Substitutions in a minibinder against a Streptomyces DUF5959 family protein

The starting design is an 85-residue, three-helix minibinder that lies mainly along a helix near the N-terminus of its target, a DUF5959 family protein from Streptomyces. The structures here are computed, so read every effect on binding as a prediction rather than a measurement.

Target sequence: MQNGTWEKIKGNLVHRVVQEAAVVDEVQVVELFRFADPVQSVTVEVRCGEPLLMGEDRYYAAEIVVESGFVSGRVGLQVSLEDLDEWKRCLAALQAEEGVEWPAGDRSAWLSVVPDDPVEVTVHDSPSTQIAVCVPIDVDAEWLRENRLRLAGFRKAIEGSS

Starting design: MAEQVEKMALKLTDLVDRIMEAKDNGDDRGIAENLIEFFRSSEDLIDYSRRALKALGAPKGLSERMMSSVFNFIASLWQYIINNL

The binder's first and third helices cover the target's W6, L13, V14, V17, V18, A21 and V24. Salt bridges join binder D17 to target K10 and binder R65 to target E20. This design is the first running best, and each new design is built on, and compared with, the running best of the moment.

Problem: What does K60E do, in the binder's third helix?

Solution: It is predicted to be neutral. Neither lysine nor glutamate holds a steady contact with the target in this pose, which probably explains why the charge reversal is tolerated. The running best is unchanged.

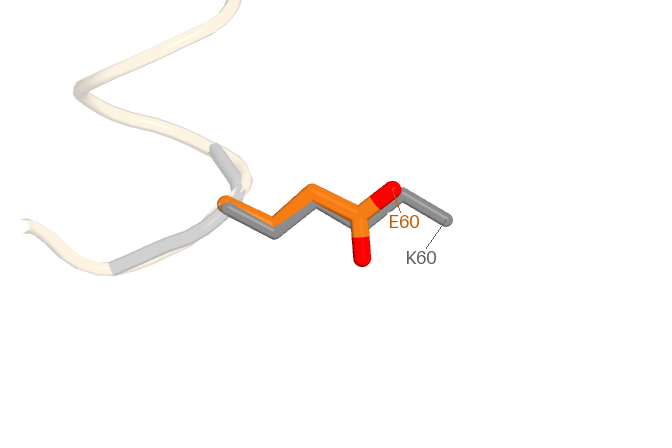
K60E, with the old binder overlaid on the new pose and no target residue near enough to draw; close-ups show old side chains gray, new ones orange and target residues blue. The close-ups each come from a single predicted structure, whose polar contacts are dashed; the text counts only contacts that most of the models share.

Problem: How does D24E, in the binder's first helix, affect binding?

Solution: Predicted binding is about the same. Aspartate has no steady partner, and the longer glutamate keeps the charge while only grazing target M1. The substitution is not kept.

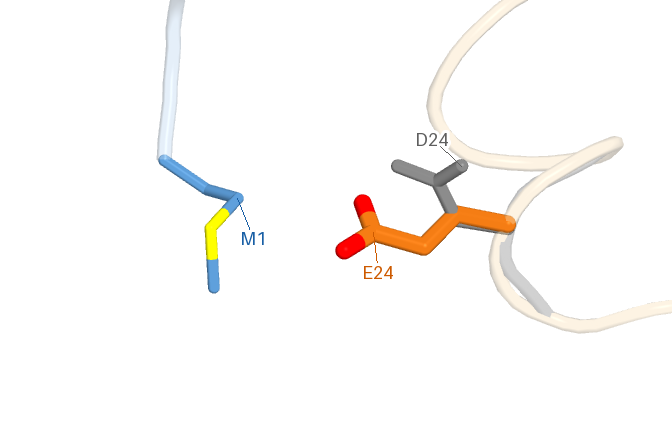
D24E near target M1, with the old binder overlaid on the new pose.

Problem: What follows from F73A, in the binder's third helix?

Solution: It is predicted to impair binding. The phenylalanine ring spans target L13, V14 and V17, whereas alanine reaches only L13. Binder L77 picks up L13, but binder A9 loses target V14. A methyl group seems too small to cover this hydrophobic patch, and F73 stays.

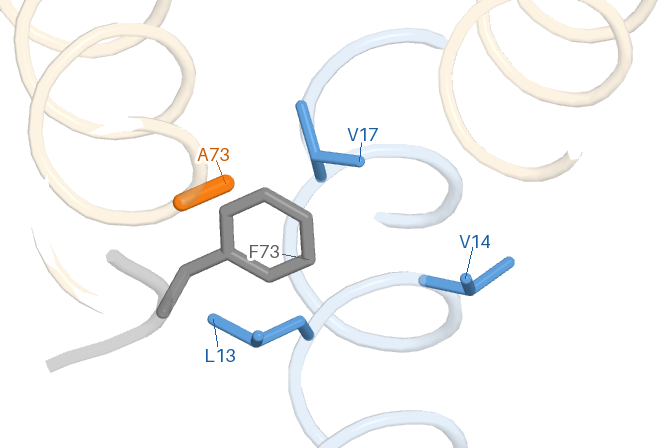
F73A with target L13, V14 and V17.

Problem: How does A2M/M66I fare, in the binder's first and third helices?

Solution: The pair is expected to reduce affinity. Methionine at position 2 keeps target A22 and the backbone hydrogen bond to D25, but trades A21 for V18. At 66, the shorter, branched isoleucine retains target E20 and gives up A21 and V24. Binder R65 also stops resting against E20. Thinner packing is a plausible cause, though neither substitution is tested alone, and both are dropped.

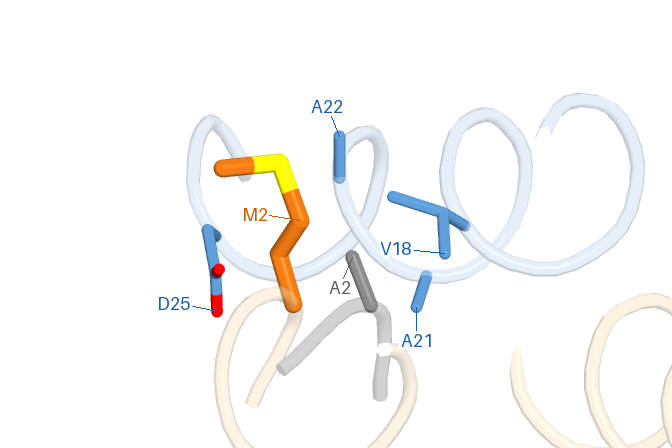
A2M with target V18, A21, A22 and D25.

Problem: What about A2L/L62K, again in the binder's first and third helices?

Solution: The predicted effect is negative. Like methionine, leucine at position 2 exchanges target A21 for V18. At 62, a leucine against target V24 becomes a charged lysine against V23. The pose shifts, and binder R65 loses its packing with target E20. A small residue may fit position 2 better, but each larger one comes with a second substitution, so the blame cannot be assigned. The running best stands.

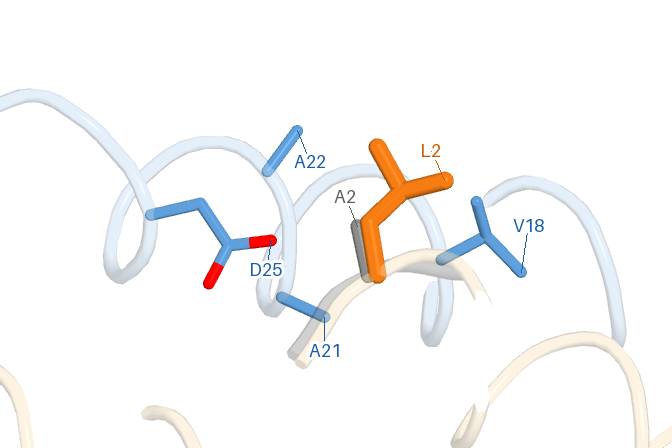
A2L with target V18, A21, A22 and D25, the old binder overlaid on the new pose.

Problem: What is the effect of S76A, in the binder's third helix?

Solution: The model sees little difference. Both small side chains lie against target L13, suggesting that the serine hydroxyl adds little. S76 is retained.

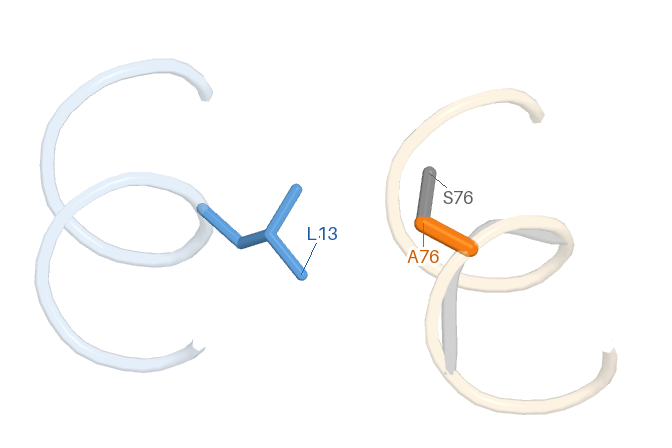
S76A beside target L13, with the old binder overlaid on the new pose.

Problem: How does T13V/R51E perform, in the binder's first and second helices?

Solution: It is predicted to improve binding. Valine, similar in shape to threonine but nonpolar, keeps the contact with target K10. Arginine at 51 has no steady partner, while glutamate forms a salt bridge with target R145. Binder K54 now meets target E146 and L149, although it also nears the like-charged R150. The second helix's new foothold probably helps, but valine's share is unknown. This design becomes the running best.

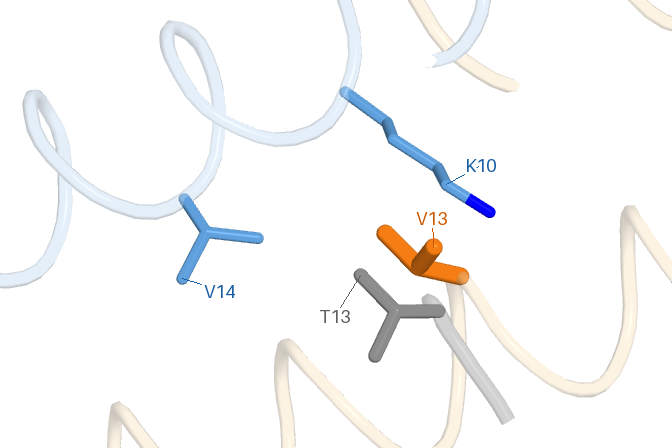
T13V with target K10 and V14.

Problem: What happens with E51F, in the binder's second helix?

Solution: This design is less likely to bind, by the model. Phenylalanine cannot make the salt bridge to target R145 and lies against K156 instead, while binder K54 leaves target E146 and L149. New links appear, from binder M1 and Y48 to the backbone of target A157 and from binder E3 to target R58, but apparently they do not compensate. E51 stays.

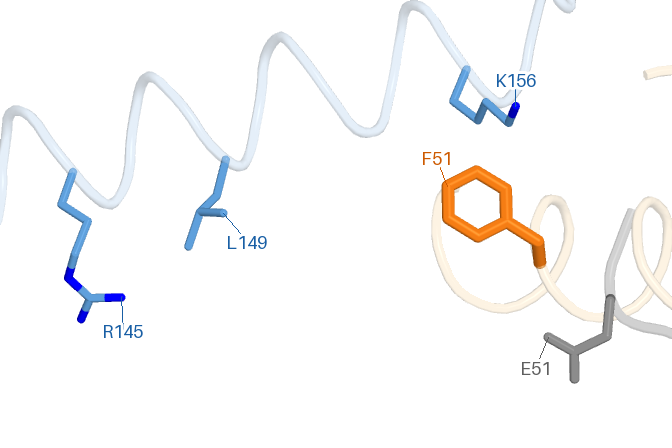
E51F with target R145, L149 and K156.

Problem: And E51K, at the same binder position?

Solution: Lysine is predicted to be deleterious. It finds no steady partner, as fits a positive charge facing target R145. The salt bridge and binder K54's contacts go, while binder L56 gains target Q28 and A157. The running best keeps its glutamate.

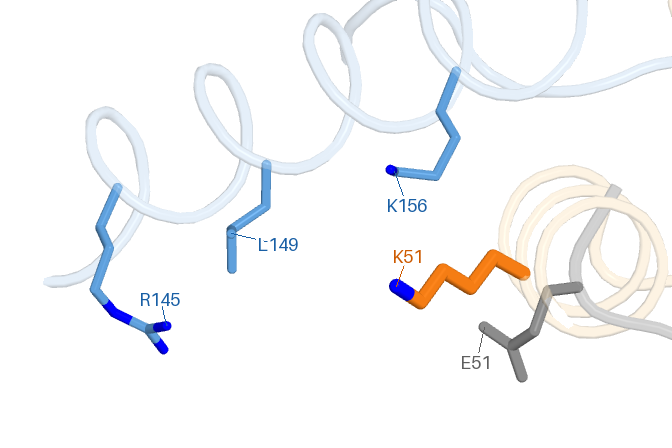
E51K with target R145, L149 and K156.

Problem: What does E6D do, in the binder's first helix?

Solution: It is expected to enhance affinity. Aspartate keeps the charge on a shorter side chain and touches target V18 just as glutamate does. Elsewhere, binder L77 loses its packing against target W6. These contacts do not explain the gain. The design is the new running best.

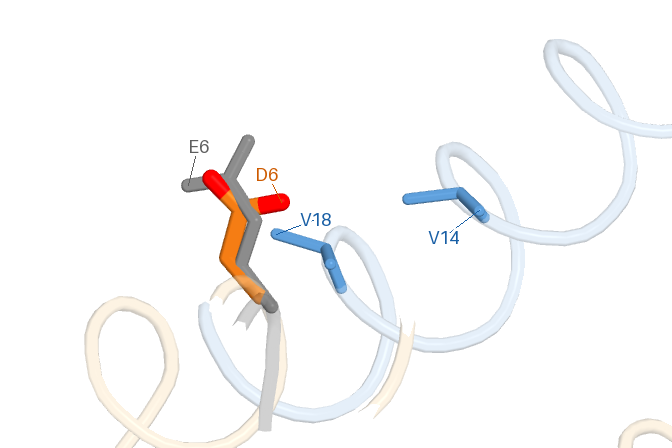
E6D with target V14 and V18.

Problem: How does V13W/A55H fare, in the binder's first and second helices?

Solution: The pair is predicted to impair binding. Tryptophan contacts target K10, as valine does. Alanine at 55 brushes target L149, R150, G153 and F154, whereas histidine settles against G153, and binder L77 regains target W6. The added bulk may fit poorly, but the contacts show no clear cause or culprit. Neither substitution is kept.

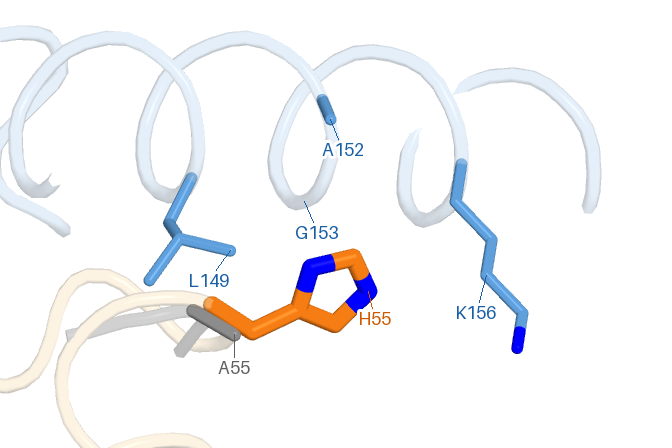
A55H with target L149, A152, G153 and K156.

Problem: What comes of E37R, in the binder's second helix?

Solution: The predicted effect is strongly negative. Neither residue has a steady contact with the target, so the interface offers no explanation. The reversal might disturb the binder's own charge balance or fold. E37 remains.

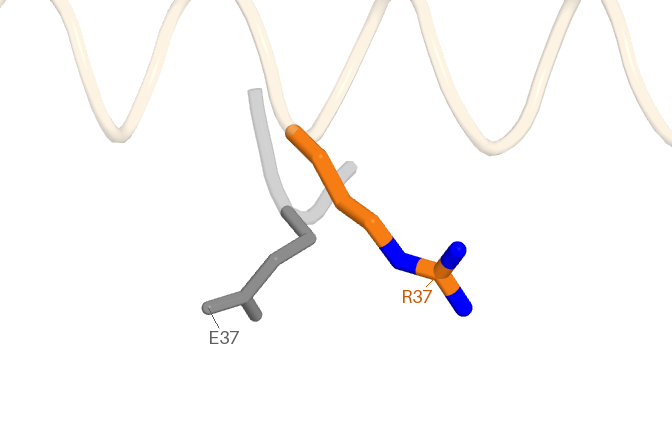
E37R, with no target residue near enough to draw.

Problem: What is the effect of E51Q, in the binder's second helix?

Solution: It is expected to reduce affinity sharply. Glutamine has nearly the shape of glutamate but no charge, and it loses target R145 while only skimming K156. Binder K54's contacts vanish again, although binder A55 gains target G153 and binder L56 gains target Q28 and A157. Taken with phenylalanine and lysine, this suggests that the negative charge holds this helix in place. E51 is retained.

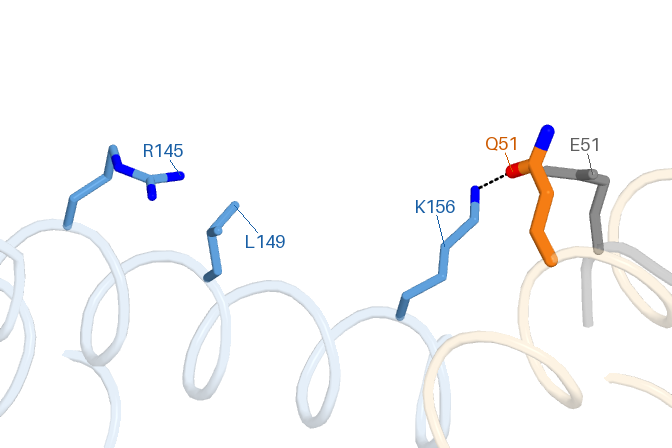
E51Q with target R145, L149 and K156.

Problem: How does L53Q/P59I perform, in the binder's second helix and the loop after it?

Solution: This design is much less likely to bind, by the model. Leucine at 53 rests on target V24, which the polar glutamine hardly reaches. Proline at 59 meets target V27, while isoleucine meets V30, E31 and E45. Binder L56 moves against V24, and binder K54 leaves target L149 and approaches the like-charged R145. Lost hydrophobic packing, a loop freed of its rigid proline, or both could be responsible. The running best holds.

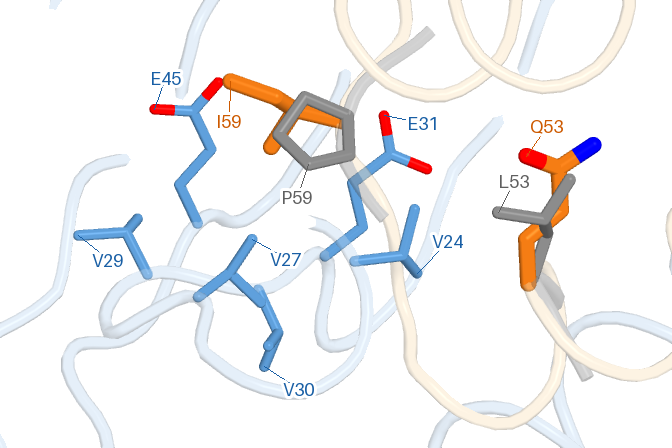
L53Q/P59I with target V24, V27, V29, V30, E31 and E45.

Problem: What follows from K60S/S76F, both in the binder's third helix?

Solution: The pair is predicted to be highly deleterious. In the running best, K60 now lies against the like-charged target R34 and makes a backbone hydrogen bond with target E31. Serine keeps that bond and adds one to R34. Phenylalanine at 76 touches target I9 as well as L13. Both changes look reasonable locally, yet binder E51 loses its salt bridge to target R145. That loss may matter, but cannot be traced to either substitution, and both are discarded.

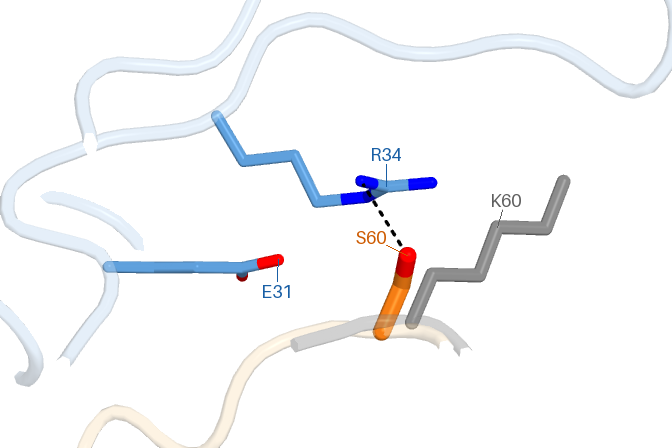
K60S with target E31 and R34.

Problem: What happens with L77Q, in the binder's third helix?

Solution: It is predicted to impair binding severely. Leucine only lightly touches target W6 and L13, and the glutamine design cannot be placed on the target with confidence, so its contacts are unknown. A polar group may be unwelcome at this hydrophobic edge, or may unsettle the binder's own packing. L77 stays.

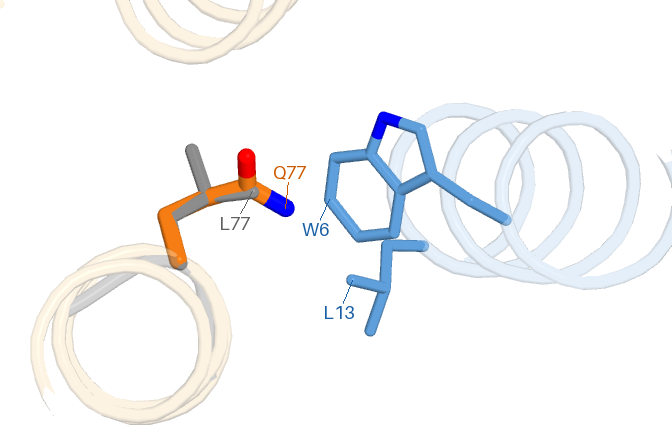
L77Q with target W6 and L13, the variant overlaid on the earlier design's pose.

Problem: What does L56K do, in the binder's second helix?

Solution: It is predicted to be beneficial. Leucine makes only glancing contact with target V24, D25 and V30. Lysine lies against V24 and forms a salt bridge with D25, while binder L77 regains target W6. A long carbon chain with a charged tip seems well suited to a valine beside an acid. This design becomes the running best.

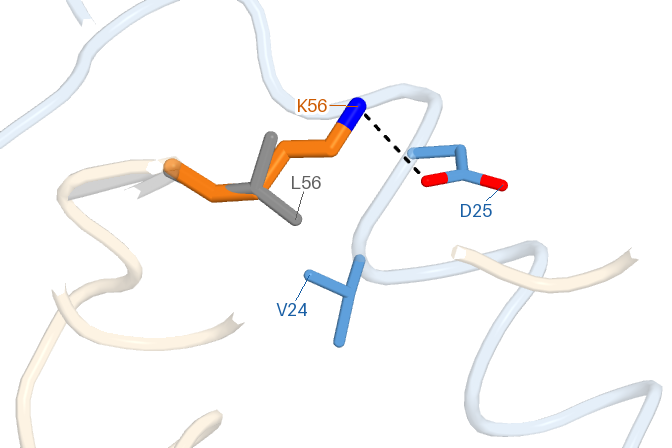
L56K with target V24 and D25.

The best design overall carries E6D/T13V/R51E/L56K. It is much more likely to bind than the starting design, by the model, and its interface is predicted with confidence.

Final design: MAEQVDKMALKLVDLVDRIMEAKDNGDDRGIAENLIEFFRSSEDLIDYSREALKAKGAPKGLSERMMSSVFNFIASLWQYIINNL

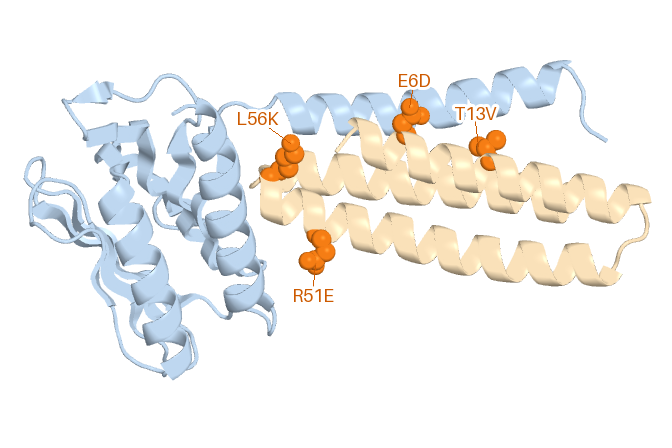
The final complex, with the target pale blue, the binder pale orange and side chains that differ from the start as orange spheres.

For this target, the predictions favor hydrophobic cover along its N-terminal helix, flanked by matched charges. Binder position 73 wants a large nonpolar side chain over target L13, V14 and V17, and 77 favors leucine over glutamine near target W6. Binder L53, L62 and M66 gather around target V24 and seem worth keeping, along with A2 and P59, although all were changed only in pairs. Position 76 accepts serine or alanine.

Among charges, the predictions favor glutamate at binder 51 for target R145, lysine at 56 for target D25 and, for unclear reasons, aspartate at 6. The salt bridges from binder D17 to target K10 and binder R65 to target E20 persist but are untested. The predictions disfavor shrinking F73, removing the negative charge at 51 and, less certainly, adding bulk at 2, 13, 55 or 76. They also disfavor E37R, a reminder that a binder residue without steady target contacts is not always free to change.